A nanobody against a Cryosericum ferredoxin domain

Our starting design was a 121-residue nanobody that sat against strands, loops and a helix of its target, a (2Fe-2S) ferredoxin domain-containing protein from Cryosericum. Every structure and binding verdict here came from computation rather than experiment.

Target: MKSLYICMGSACHLKSAQSILDVFRRKIQEHQLEDVVELKGSFCLGMCAEAVPVKVNDTIVHGITVENASEMFDREVMPLIRGA

Starting binder: QVQLVESGGGLVQAGGSLRLSCTASGYTVEGRPSAWYRQAPGKERELVAAISDYDEPEYADSVKGRFTISRDNTKNTVSLQMDSLKPEDTAVYYCNALLNDRETLGIDQFWGQGTQVTVSS

The two are predicted to dock like this:
Amino acid sequence: MKSLYICMGSACHLKSAQSILDVFRRKIQEHQLEDVVELKGSFCLGMCAEAVPVKVNDTIVHGITVENASEMFDREVMPLIRGA
Amino acid sequence: QVQLVESGGGLVQAGGSLRLSCTASGYTVEGRPSAWYRQAPGKERELVAAISDYDEPEYADSVKGRFTISRDNTKNTVSLQMDSLKPEDTAVYYCNALLNDRETLGIDQFWGQGTQVTVSS
């Protein structure tokens, strides 16, 4: 089982992190990944930016925003969940 | 029900030290991320220090080398040791914990009531 962390970081992107969490939750349910990956919150010291850091085990995925979260899950996050 | 209670705040001279404690009930701190935030009057609440679900600490640049976050699983407590305090550290300090619910895939965030830290020059 892999850990998918969403940074609940600074107040600047708190709402963005929640929206991305919601998208990722739906994606995990749609692809029946509940037994493959555990969705977790984390704290990280982030800058005030639109992009929210996301991590699969030890691999960080940069550039995830509310607008691209669905695409980024399919393109960048899913391969990390299903790989190795 | 989850409760987080902060203690250890107070008035201290610049250069002094304080140790804040956050004691949890209805929630186990072991294996879960916790953090300390602070809010000065007229400013946004900011993340000061965090400890990951696997005991890795992280700090804001403004407090690195002066503050130390730690977890005591036997007392169900997360602490913040604050050394070399500056007037700029004056704020209400809040404990925060994240609880993920594997059944709902939800992540809940819990806050304490806060403890005042005042650093005089």

Numbering runs sequentially along each chain, without an antibody scheme. The binder surrounded target Phe43 with Pro33, Ala35, Tyr37, Leu47, Ala50, Asn96 and Leu98. Its third binding loop, CDR3, laid Leu105 against the target's helix and Ile107 between helix and strand, while its Asp53 formed a salt bridge with target Lys40.

1. According to the prediction, Glu58→Met in CDR2 made the binder no better or worse at holding the target. Glutamate had rested on target Leu45, and methionine also reached Phe43 and Cys44. Contacts elsewhere came and went, perhaps offsetting that extra coverage. The starting design remained the parent, meaning the best design so far.

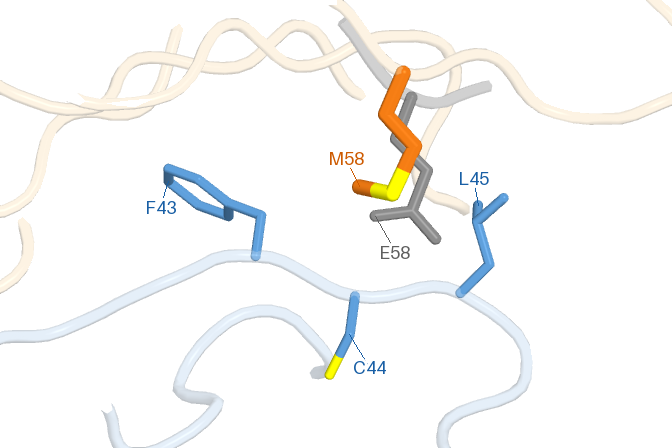
Glu58→Met beside target Phe43, Cys44 and Leu45, with the old side chain gray, the new one orange and target residues blue. These views use one predicted model apiece and draw its polar contacts as dashes; the discussion ignores those that don't recur across predictions.

2. Ala50→Val in CDR2, set against the parent, gave a tie in predicted binding. Both side chains touched target Phe43, so there was apparently room for a slightly larger group but little reward for it. The parent stayed.

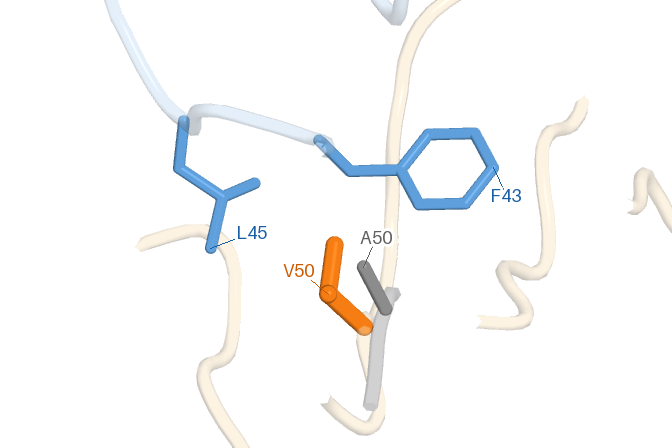
Ala50→Val with target Phe43 and Leu45.

3. When Tyr54→Gln went into CDR2, predicted affinity rose. Tyrosine had only grazed target Tyr5, and glutamine did the same, so the contacts did not explain the gain. This variant became the parent.

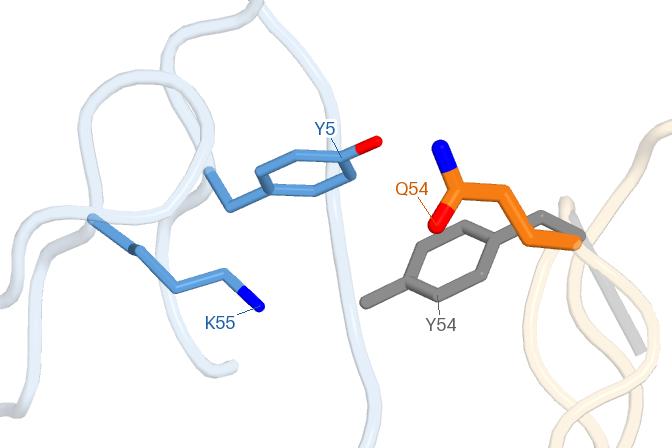
Tyr54→Gln with target Tyr5 and Lys55.

4. Leu105→Glu/Ile107→Asp in CDR3 yielded a binder expected to grip the target far less firmly than the parent. Leucine had covered target Arg25, Ile28 and Gln29, and isoleucine had covered Leu21, Lys40 and Gly41. The variant could not be placed reliably and was dropped. Burying carboxylates probably cost more than the nearby positive charges could repay.

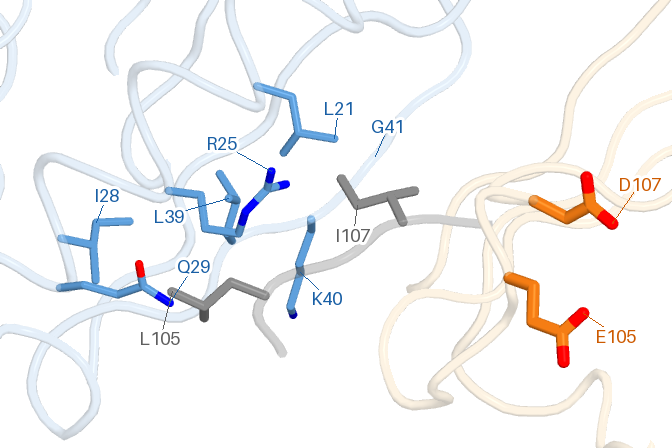
Leu105→Glu/Ile107→Asp, laid onto the parent's pose, with target Leu21, Arg25, Ile28 and Lys40.

5. For modelled binding, Gly106→Arg/Ile107→Val in CDR3 was beneficial. Glycine had made no lasting contact, whereas arginine lay against target Arg25 despite their like charges, as arginines can when their flat ends stack. Valine kept target Leu21 and Lys40 and traded Gly41 for Met8. Either change could have been responsible, and both were carried forward.

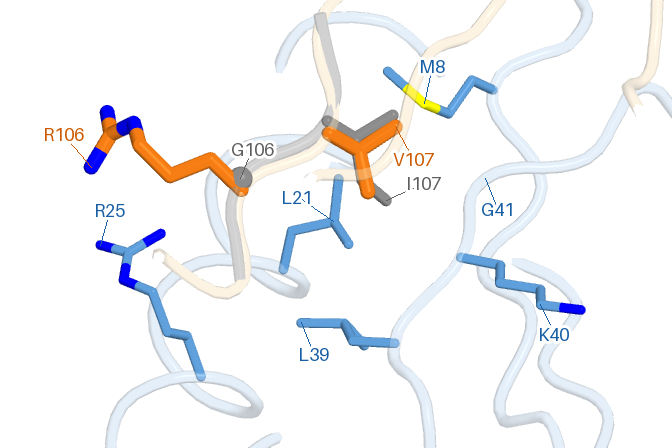
Gly106→Arg/Ile107→Val with target Met8, Leu21, Arg25 and Lys40.

6. Tyr59→Ala/Leu105→Gly, by the prediction, left the binder worse at holding the target. Position 59 in CDR2 only brushed target Leu45 with either residue. At 105, glycine had no side chain to replace leucine's packing against target Arg25, Ile28 and Gln29, making it the likelier culprit. Neither change was kept.

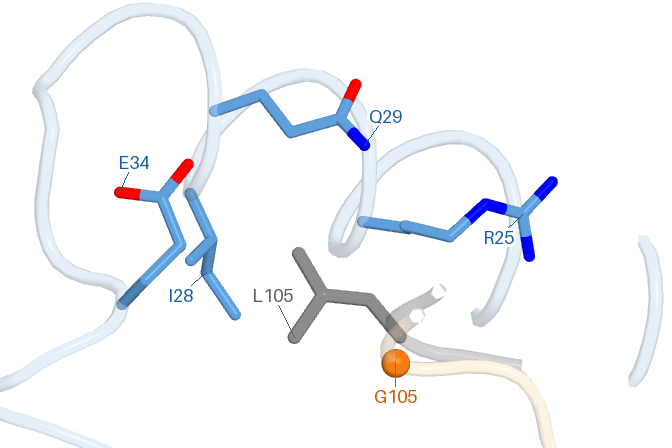
Leu105→Gly with target Arg25, Ile28 and Gln29.

7. Asn100→Val/Leu105→Gln in CDR3, compared with the parent, gave the parent a large advantage in computed binding. Valine still touched target Lys40 but lost asparagine's hydrogen bond to Glu38. Glutamine kept target Arg25 but let go of Ile28 and Gln29. A polar bond and nonpolar packing had disappeared together, so I cannot divide the blame.

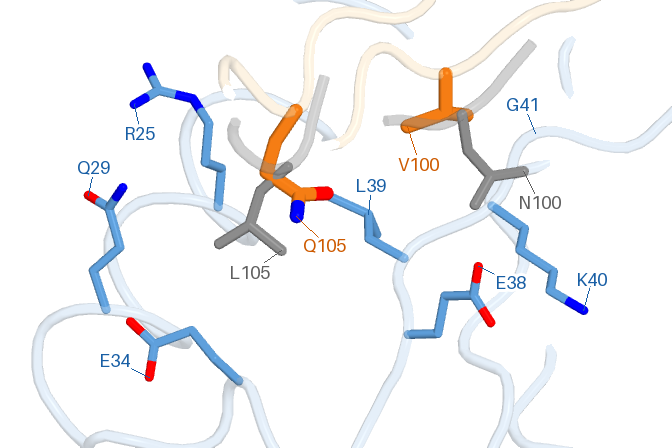
Asn100→Val/Leu105→Gln with target Arg25, Gln29, Glu38 and Lys40.

8. With Asn100→Met alone in the binder, predicted affinity fell. Methionine kept target Lys40 and reached Leu21, but the hydrogen bond to Glu38 vanished, as did binder Arg102's contact with that glutamate. This suggested that a hydrogen bond at the strand was worth more than added nonpolar bulk. Asparagine stayed.

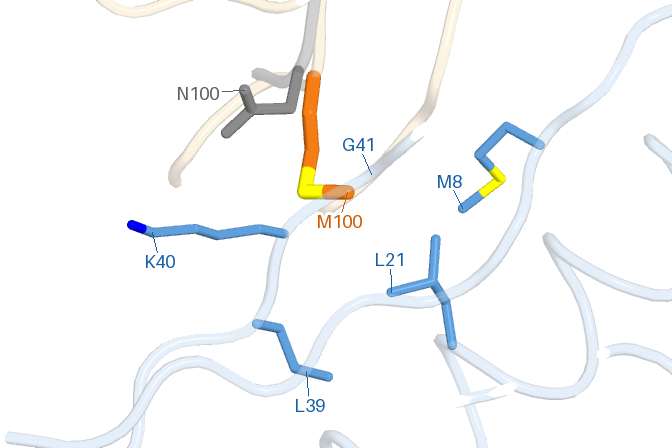
Asn100→Met, with the parent laid onto the new pose, beside target Leu21, Leu39 and Lys40.

9. Thr28→Ser/Leu99→Val, in CDR1 and CDR3, produced a binder predicted to grip more firmly than the parent. Neither position touched the target steadily, before or after. Binder Asn100 gained a hydrogen bond to the backbone of target Leu39, so the effect may have come indirectly through loop shape. This variant became the parent.

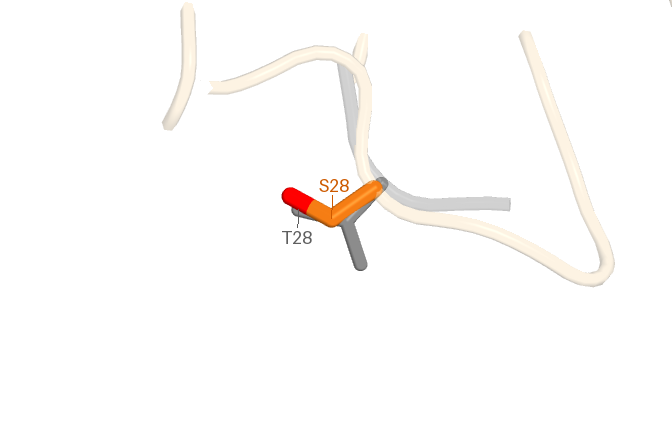
Thr28→Ser, with no target residue near enough to draw.

10. For predicted binding, Arg32→Val/Glu58→Met proved beneficial. Position 32 in CDR1 made no stable contact either way. Methionine again extended from target Leu45 to Phe43 and Cys44, while packing against target Lys40 passed from binder Asn100 to Asp53. Since Glu58→Met alone had tied earlier, the gain may have required Val32 or the intervening changes. Both new residues were retained.

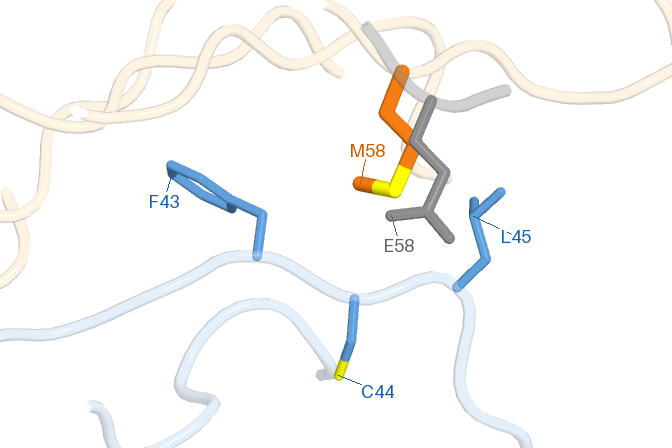
Glu58→Met with target Phe43, Cys44 and Leu45.

11. The prediction had Leu98→Val/Thr104→Met in CDR3 making the binder much worse at holding the target. The shorter valine kept target Met8, Gly41 and Phe43 but lost Ser42, and binder Val107 and Gln109 lost their contacts with target Met8. Methionine gave up only threonine's glancing touch on the target helix. That pointed toward leucine's reach as important, without isolating it. The parent stood.

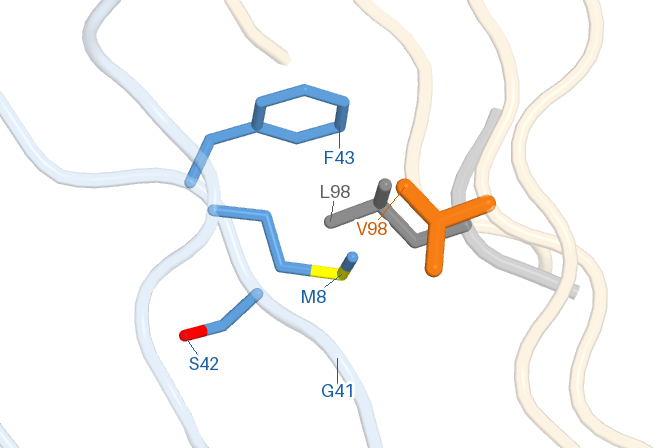
Leu98→Val with target Met8, Gly41, Ser42 and Phe43.

12. Between Asn96→Gln/Thr104→Glu in CDR3 and the parent, the advantage in modelled binding went to the parent. Position 96 still met target Phe43, and glutamate merely skimmed target Arg25, forming no salt bridge. Binder Leu105 slipped off target Ile28, and binder Val107 exchanged target Leu39 for Gly41, so the loop may have sat less well.

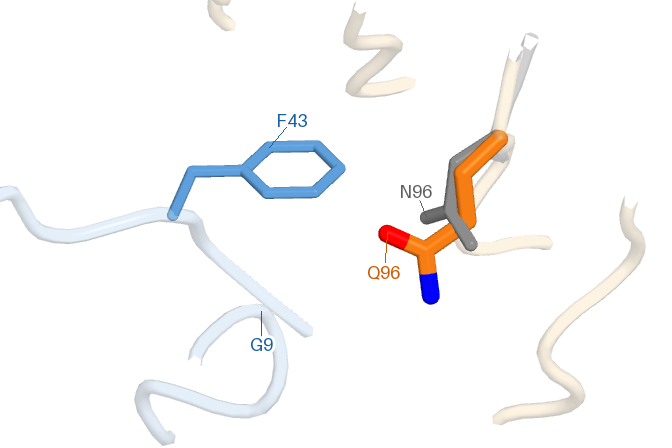
Asn96→Gln with target Gly9 and Phe43.

13. When Asn100→Ser/Asp101→Asn entered CDR3, computed affinity held. Serine replaced the hydrogen bond to target Glu38 with one to the backbone of Leu39, and position 101 stayed out of steady contact. A small polar residue at 100 apparently sufficed, but the parent was unchanged.

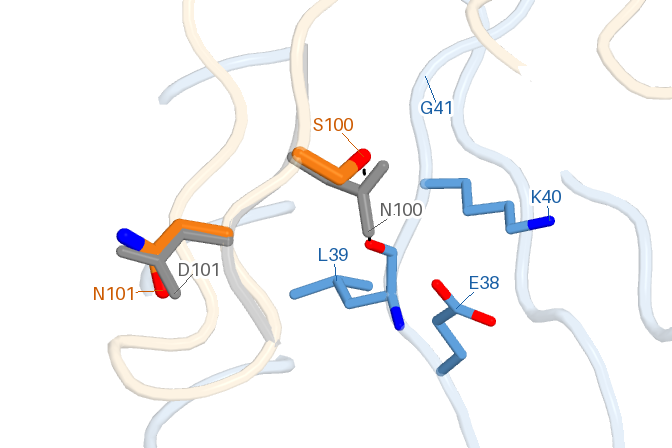
Asn100→Ser/Asp101→Asn with target Glu38, Leu39 and Lys40.

14. Leu105→Gln/Gln109→Phe in CDR3 gave a binder with a far weaker predicted grip than the parent's. Glutamine at 105 again kept only target Arg25. Phenylalanine touched target Met8, Leu14 and Gln18, but its ring could not preserve the hydrogen bond to Met8's backbone. Either loss could have mattered, and the variant was set aside.

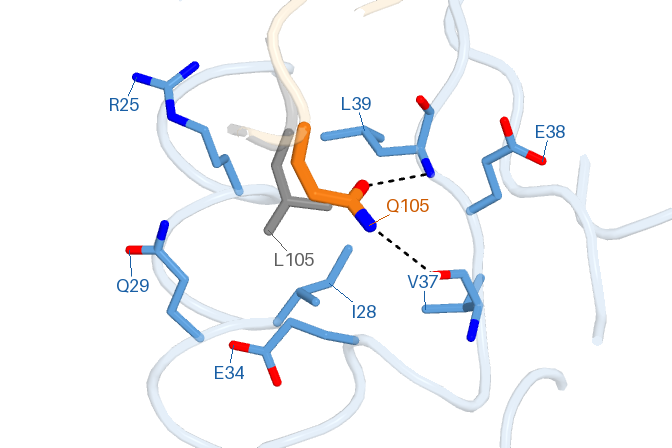
Leu105→Gln with target Arg25, Ile28 and Gln29.

15. For computed binding, Ser52→Asp in CDR2 was neutral. Neither residue engaged the target consistently, which probably explained why the added charge mattered so little. Serine remained.

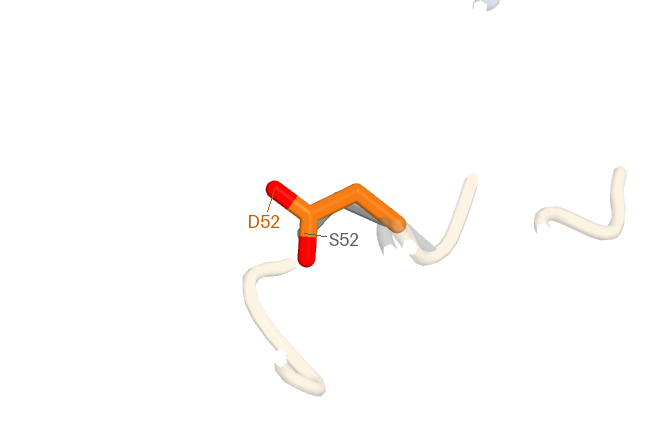
Ser52→Asp, with no target residue close enough to show.

16. According to the prediction, Pro33→Ala/Leu98→Arg, in CDR1 and CDR3, made the binder far worse at holding the target. Both original residues had lined the pocket around target Phe43. No trustworthy pose emerged, so I can only infer that a long, charged arginine suited that pocket poorly, or that losing proline loosened it. The parent was kept.

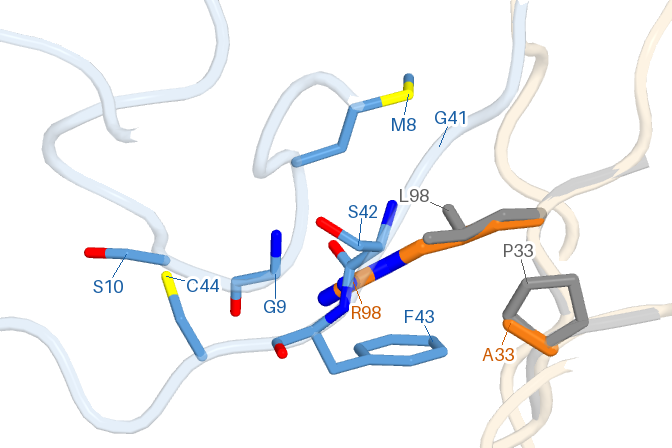
Pro33→Ala/Leu98→Arg, laid onto the parent's pose, with target Met8, Gly41, Ser42 and Phe43.

The best design overall was therefore variant 10, which carried Thr28→Ser/Arg32→Val/Tyr54→Gln/Glu58→Met/Leu99→Val/Gly106→Arg/Ile107→Val. Its predicted binding was far better than the starting design's, and its interface was modelled with confidence.

Final binder: QVQLVESGGGLVQAGGSLRLSCTASGYSVEGVPSAWYRQAPGKERELVAAISDQDEPMYADSVKGRFTISRDNTKNTVSLQMDSLKPEDTAVYYCNALVNDRETLRVDQFWGQGTQVTVSS

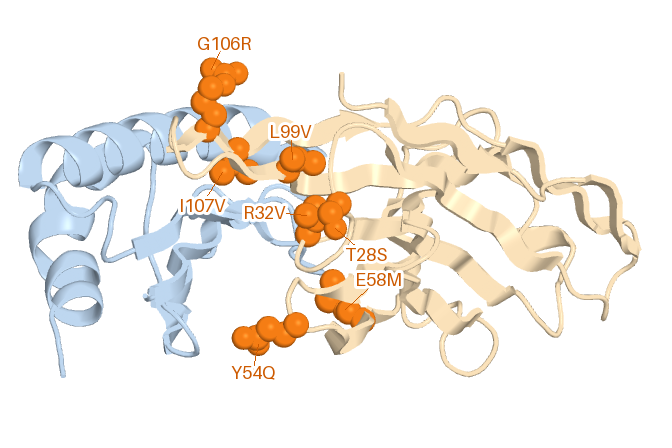
The final complex, with the target pale blue, the binder pale orange and side chains that differ from the start as orange spheres.

So what did this target want? The predictions favored a largely nonpolar pocket around its Phe43, built from binder Pro33, Ala35, Tyr37, Ala50, Met58, Asn96 and Leu98. Along the target's helix and neighboring strand, they favored leucine at binder position 105 and a branched nonpolar residue at 107, with valine succeeding alongside Arg106. They also favored a small hydrogen-bonding side chain at 100, and the best design retained polar links from binder Asp53 to target Tyr5 and Lys40, and from binder Gln109 to target Met8.

The predictions argued against nonpolar replacements at binder position 100, shortening or charging 98, putting glycine or a polar residue at 105, and placing an acid at 107, although most of those warnings came from paired changes. Some gains arose at positions that hardly met the target, so the predictions also favored exploring the periphery while preserving the core.